# Designing a minibinder against RsfS

A tryptophan, together with several other aromatic and aliphatic side chains, marks the binding site on ribosomal silencing factor RsfS from Bacteroidota. All structures and outcomes here are computed, with each swap's effect inferred from modelling rather than measured.

Target: MTALSSKNKTTTLEEAIVDGLLEKKGKDAVIMDFSKMQNIAFERFIICSGSSTTQVNAIADAIIDSTITQCKEKPWHTEGRNNAEWILLDYGNIVVHIFLPEKREFYKLEDLWADAIMKPIEER

Starting binder, 84 residues: GHGDEDDLPRVLREVREAANRIAAALQNGDLQEGIRLLKEAIRAHPDFAPLFRYTFRSALRSTKNFTDEEIEEAERYVDEHLRQ

The two are predicted to dock like this:
């Protein structure tokens, strides 16, 4: 009967990232799970789109705020905040990629590792 | 170059192979080869540099082959010389 304790105990980094990106209307979000692949330095990507550089930055801020609030985690490293065409938030075992839609189609990270397990994120 | 963006499947294959070679070098404990491969990958496919830098950082930390000091020095090298 410790629902609060269970929620805090089970609020994972992945869940906090997803909560943040959905709060700011990140679109077409997907988790790429590399855990079944050999010789890969990655464990998980979370990829989503924002419709403008302003929204891409807002999504990044929301993710960071969510992971601090829910998990006491900050990214180890970030890239791309100045241009906000592709922001990368490096949490170690999870990296978040936030793209303008045309940049997402250009880089095609999903196609680069199409053999990863793809898990669409349902909007809430 | 002679490249047309119509070569995208070949480019994607080359980018994945470059990322895999960086990771493999670091998994083998070879920091200098990892740096060399990172530099080559960025030179060959500069639009994908953030992916290559992330691959390098991820492998540095996940392989357990390097001390904290080596990781920090390598990451500083990347930030100073390979970000632009």
């Amino acid at each position: 009967m410790t629902a609060l304790s269970s929620k805090n105990k089970t609020t994972t980094l992945e869940e906090a990232i997803v909560d943040g990106l959905l709060e700011k209307k990140g679109k077409d979000a997907v988790i790429m799970d590399f855990s079944k692949m050999q010789n890969i330095a990655f464990e998980r990507f979370i990829i989503c789109s924002g419709s403008s550089t302003t929204q891409v930055n807002a999504i990044a801020d929301a993710i960071i705020d969510s992971t601090i609030t829910q998990c006491k985690e900050k990214p180890w490293h970030t890239e791309g905040r100045n241009n906000a065409e592709w922001i990368l938030l490096d949490y170690g075992n999870i990296v978040v990629h936030i793209f303008l839609p045309e940049k997402r189609e250009f880089y095609k990270l999903e196609d680069l590792w199409a053999d990863a397990i793809m898990k669409p994120i349902e909007e809430r | 170059g002679h490249g047309d963006e119509d070569d995208l499947p070949r480019v994607l294959r080359e980018v994945r192979e470059a990322a895999n070679r960086i990771a493999a070098a670091l998994q083998n404990g070879d920091l200098q080869e990892g740096i060399r491969l990172l530099k080559e990958a960025i030179r060959a496919h500069p639009d994908f540099a953030p992916l290559f830098r992330y691959t390098f950082r991820s492998a540095l930390r996940s392989t357990k082959n390097f001390t904290d000091e080596e990781i920090e020095e390598a990451e500083r090298y990347v930030d100073e010389h390979l970000r632009q």

Swaps are always in the binder. Each step is compared with the reference, the best design so far.

## Step 1: L12->F/N20->D/T55->E

Q: What follows from these swaps in helices 1 and 3?

A: Predicted affinity decreases sharply, and the reference stands. L12 originally packs against target K108 and L112, while N20 and T55 only graze the site. The variant has no reliable pose, so contacts cannot explain the loss.

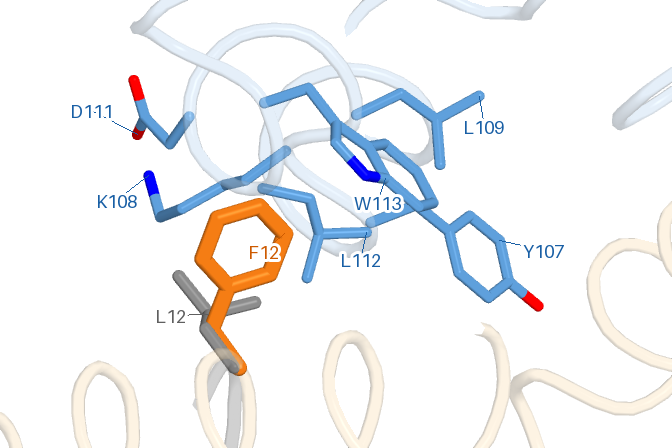
L12->F overlaid on the earlier pose near target K108 and L112, with the old side chain gray, the new orange and target residues blue. The close-ups each come from a single predicted structure, whose polar contacts are dashed; a bond that most other predictions lack is treated as absent in the text.

## Step 2: F48->Y

Q: What does adding a hydroxyl to this loop residue do?

A: It is expected to enhance affinity, and Y48 enters the reference. The ring still rests on target Y107, but the residue now also hydrogen-bonds to Y107's backbone and touches target L109 and L112. The hydroxyl probably anchors the loop.

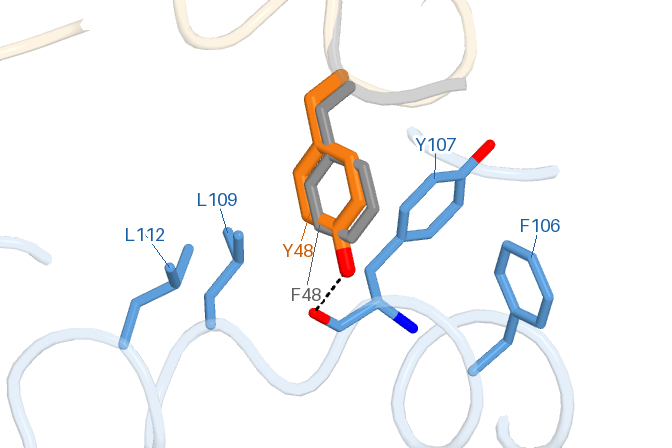
F48->Y beside target F106, Y107, L109 and L112.

## Step 3: D47->N/Y48->N/L51->M

Q: How do these loop and helix 3 swaps fare?

A: The variant is a far poorer predicted binder and is dropped. N47 gains a backbone hydrogen bond to target Y107, but N48 loses tyrosine's bond and nearly all its packing. M51 keeps target W113 while losing target F45. The missing ring is a plausible, unisolated cause.

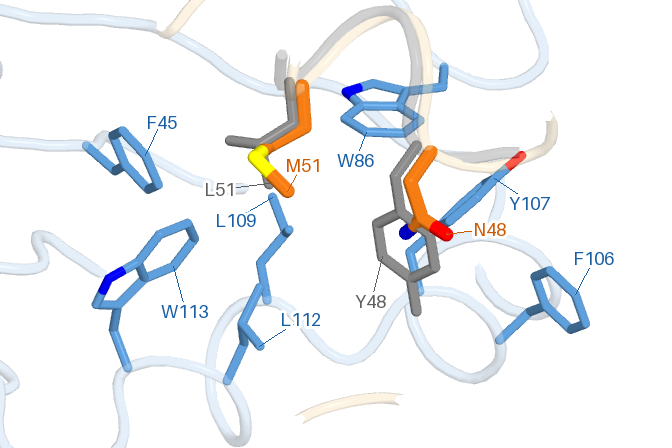
L51->M and Y48->N near target F45, Y107 and W113.

## Step 4: V15->F/Y54->N/R61->M

Q: What happens with these swaps in helices 1 and 3?

A: Binding is much less likely, by the model, so the reference stays. Positions 15 and 61 keep their partners. N54 hydrogen-bonds to target D90 but gives up tyrosine's packing on target F42 and F45 and its bond to the target G92 backbone. A small polar group probably suits this hydrophobic patch poorly.

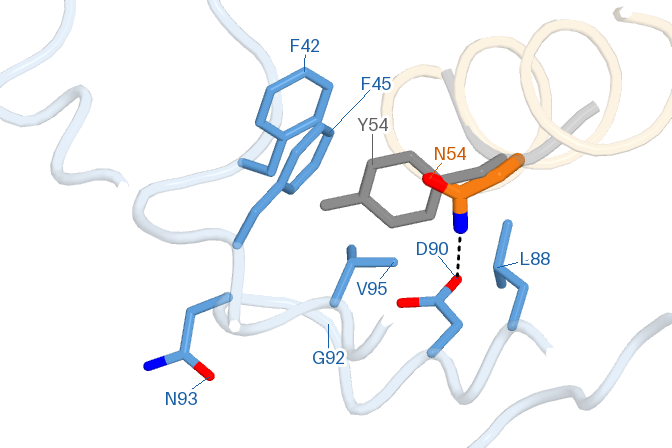
Y54->N among target F42, F45, D90 and V95.

## Step 5: N20->M/Y54->L/E75->F

Q: What comes of hydrophobic swaps in helices 1, 3 and 4?

A: Predicted affinity increases greatly, and all three join the reference. M20 packs against target N39, which asparagine only brushed. L54 retains target F42, F45, D90 and V95 and adds L88, suggesting that the lost bond to target G92 is dispensable. F75 makes no lasting contact. No swap can be credited alone.

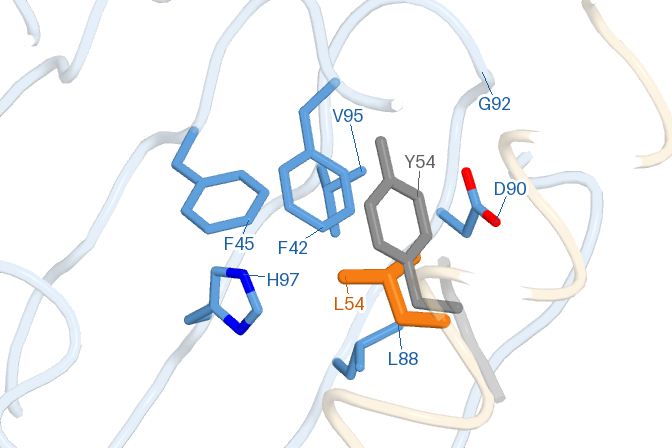
Y54->L among target F42, F45, L88 and V95.

## Step 6: D47->W/Y48->F/L54->W

Q: How do these aromatics in the loop and helix 3 perform?

A: They are predicted to be strongly deleterious and are discarded. No dependable pose emerges. Y48->F removes the hydroxyl favored in step 2, while tryptophans replace D47, beside target F106, and L54, in the hydrophobic patch.

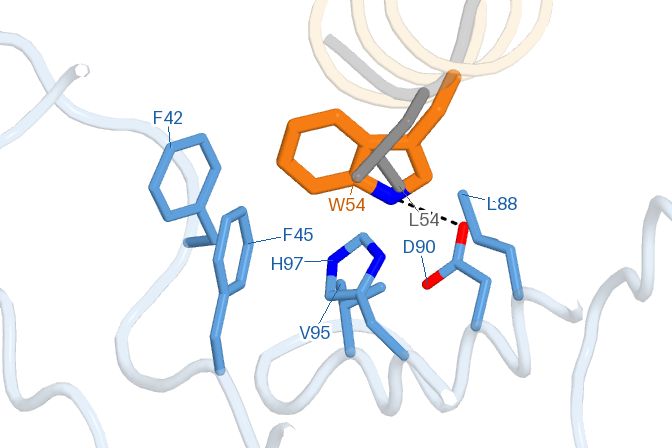
L54->W near target F42, F45, L88 and V95.

## Step 7: L8->Y/V15->Y/L51->E

Q: What if two tyrosines arrive near the N-terminus and a glutamate in helix 3?

A: The set is expected to reduce affinity severely and is not kept. The old residues touch target K108, L112 and F42/W113, respectively. Burying a charge at 51 may be costly, but without a trustworthy pose this is conjecture.

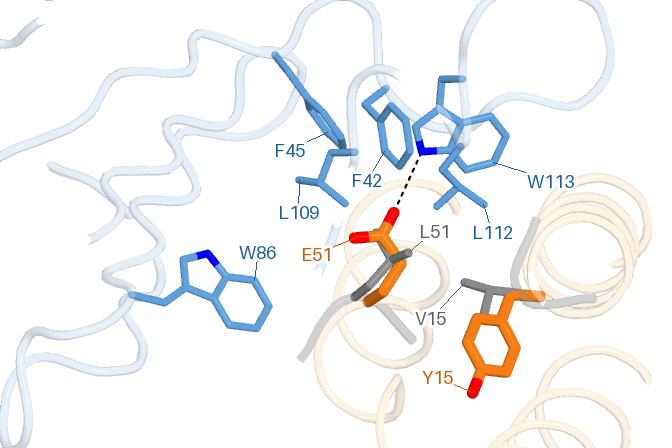
L51->E and V15->Y near target F42, L112 and W113.

## Step 8: L54->W

Q: What does this helix 3 tryptophan do alone?

A: Predicted affinity decreases steeply, so L54 stays. W54 keeps target F42, F45 and L88 but trades D90 and V95 for H97 and W113. Binder Y48 loses its hydrogen bond, and binder T55 and S58 lose packing. The double ring may unseat the helix.

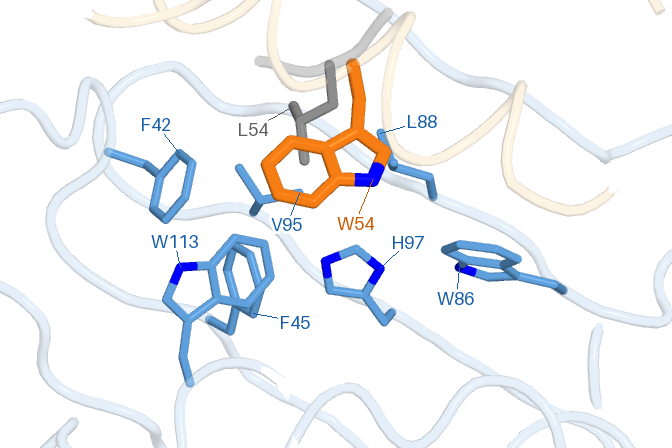
L54->W beside target F42, F45, H97 and W113.

## Step 9: L12->M

Q: How does methionine compare with leucine in helix 1?

A: It gives a poorer predicted binder, and the reference keeps L12. M12 holds target L112 but loses K108, and binder D47's backbone bond to target Y107 disappears. Branched leucine seems to fit better than a flexible chain.

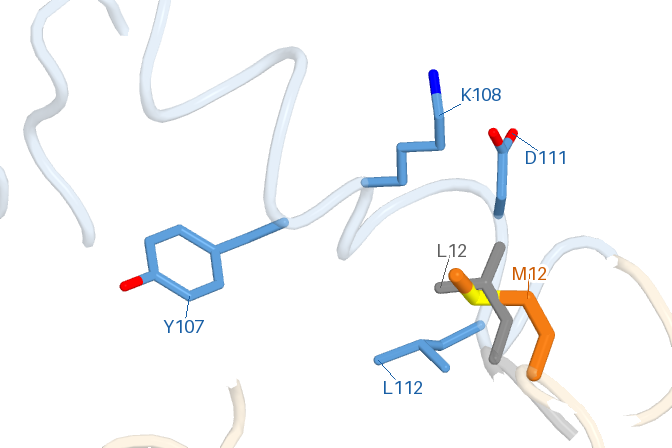
L12->M beside target K108 and L112.

## Step 10: D47->P/T55->F/I71->R

Q: What results from these swaps in the loop and helices 3 and 4?

A: The variant is more likely to bind, by the model, and becomes the reference. P47 keeps the backbone bond to target Y107 and packs there instead of on target F106. F55 extends threonine's contact with target F42 to W113, which binder M20 now also touches, although binder V15, L51 and L54 shed some packing. R71 has no stable contact. Loop stiffening and aromatic packing may both contribute.

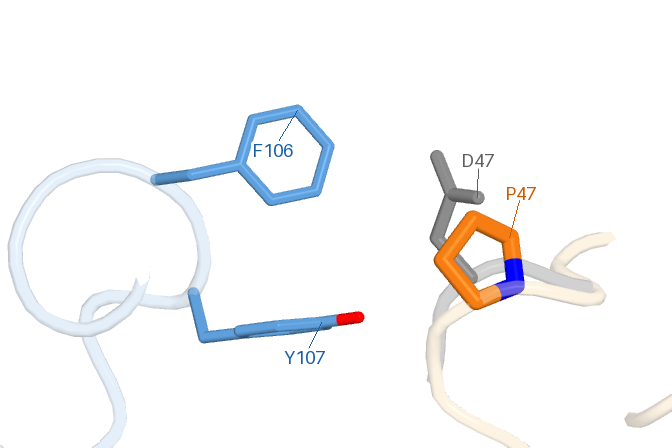
D47->P beside target F106 and Y107.

## Step 11: S62->A

Q: What does removing this helix 3 hydroxyl do?

A: It is predicted to be neutral, and S62 remains. Either residue only skims target A41, so the hydroxyl apparently adds little.

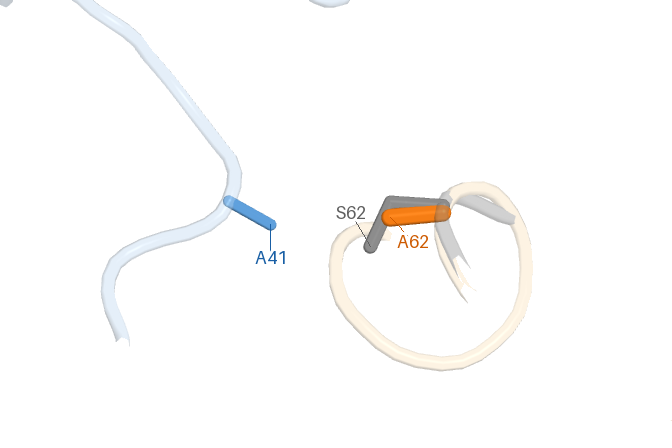
S62->A near target A41.

## Step 12: L8->V/Y48->M/L51->Y

Q: How do two loop swaps combine with a helix 3 tyrosine?

A: Predicted affinity decreases greatly, leaving the reference unchanged. V8 gains target K108. Where leucine sits loosely, Y51 packs on target L109, L112 and W113 and hydrogen-bonds to W113. However, M48 cannot make tyrosine's bond to target Y107. That loss, or crowding at 51, may outweigh the gains.

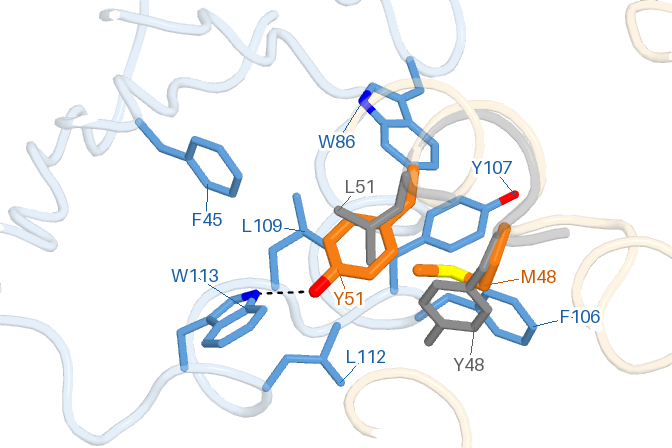
L51->Y and Y48->M near target Y107, L109, L112 and W113.

## Step 13: V15->A/L51->I/F55->L

Q: What do these aliphatic swaps in helices 1 and 3 achieve?

A: The design is much less likely to bind, by the model, and is set aside. A15 loses a faint contact with target L112, I51 packs on target W86 and L109, and L55 keeps target F42 and W113. Binder S58 leaves target F42. These modest shifts do not explain so large a drop.

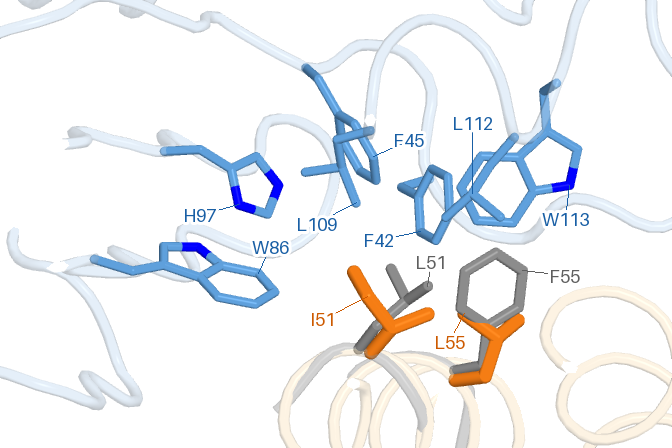
L51->I and F55->L near target F42, W86, L109 and W113.

## Step 14: L8->R/V11->T/G34->A

Q: What about swaps in the N-terminal loop and helices 1 and 2?

A: Predicted affinity is about the same, and none is adopted. Unlike leucine, R8 hydrogen-bonds to the backbone of target E105 and F106 and packs on K108. Such peripheral bonds may merely replace bonds to water. Positions 11 and 34 form no lasting contacts.

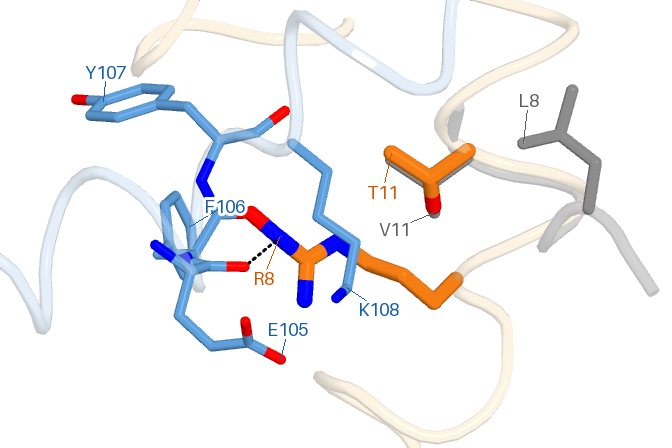
L8->R and V11->T near target E105, F106 and K108, with the old binder overlaid on the new pose.

## Step 15: D4->S

Q: What follows from removing a charge in the N-terminal loop?

A: The model finds little difference, so D4 stays. Neither residue steadily engages the target.

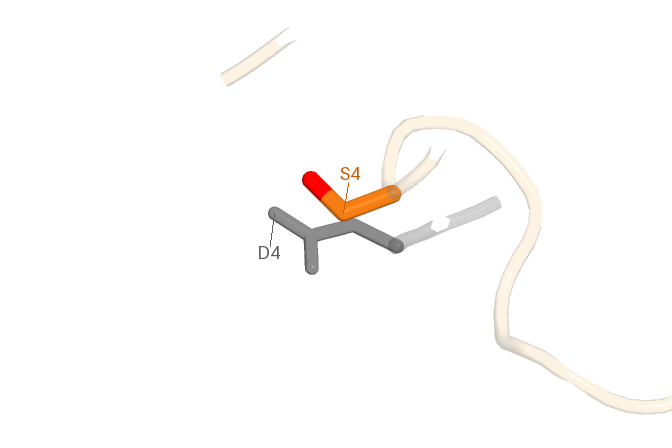
D4->S, with no target residue close enough to draw.

## Step 16: L12->A/R16->L/L51->A

Q: How do smaller side chains in helices 1 and 3 fare?

A: They are expected to reduce affinity sharply and are rejected. A12 loses its packing on target K108 and L112. L16 lacks arginine's bond to the target L112 backbone and hardly reaches W113, while A51 makes only glancing contacts. Binder M20 also disengages, suggesting that helix 1 loses its hold.

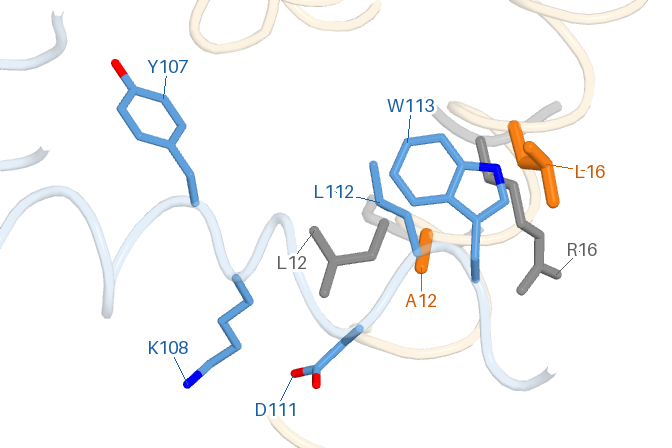
R16->L and L12->A near target K108, L112 and W113.

## Step 17: G1->N/D6->A/N28->R

Q: What do these N-terminal and helix 1 swaps do?

A: Together they are predicted to be neutral, and the reference stands. None of these positions has a steady target contact before or after.

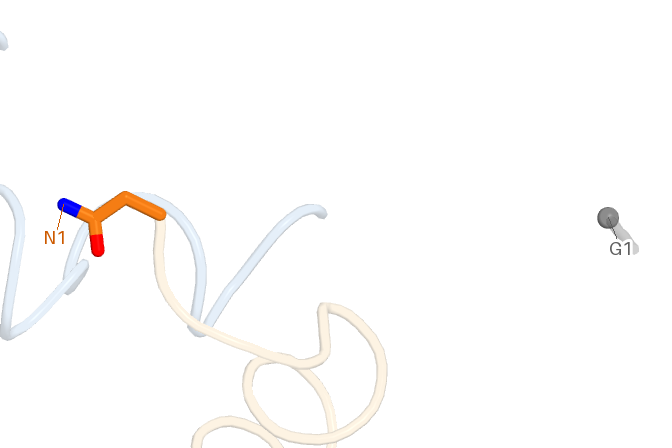
G1->N, with the old binder overlaid on the new pose and no target residue close enough to draw.

## What RsfS wants from a binder

The best design comes from step 10 and carries N20->M/D47->P/F48->Y/Y54->L/T55->F/I71->R/E75->F. It is a far better predicted binder than the start, with a confidently modelled interface.

Final binder: GHGDEDDLPRVLREVREAAMRIAAALQNGDLQEGIRLLKEAIRAHPPYAPLFRLFFRSALRSTKNFTDEEREEAFRYVDEHLRQ

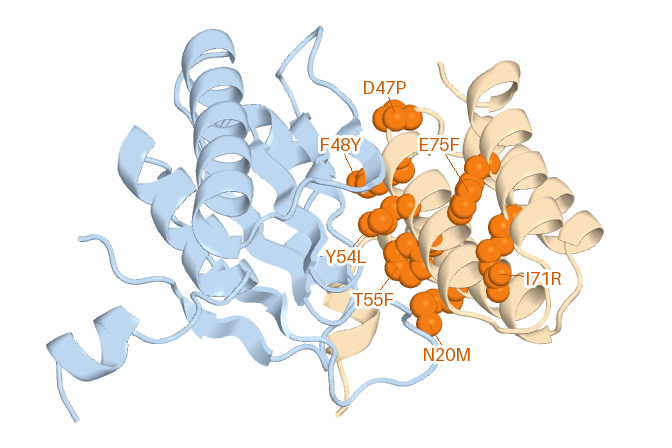
The final complex, with the target pale blue, the binder pale orange and side chains that differ from the start as orange spheres.

The predictions favor hydrophobic packing held in place by hydrogen bonds to the target backbone. In helix 1, binder L12 covers target K108 and L112, R16 bonds to the L112 backbone, and M20 reaches target N39, I40 and W113. In the loop, binder P47 and Y48 grip target Y107, and tyrosine beats phenylalanine at 48.

In helix 3, the model favors a medium-sized hydrophobe at 54, against target F42, F45 and V95, and an aromatic at 55, against target F42 and W113. Binder P50 and R57 rest on target W86 and H77, while binder R53 and R61 form salt bridges with target E79 and D90. Support for M20, P47 and F55 comes only from combined swaps.

The predictions argue against tryptophan at 54 and methionine at 12. Less directly, they disfavor a small polar residue at 54, removing Y48's ring or hydroxyl, shortening R16, and replacing L51, whose every substitute appears in a much poorer predicted binder.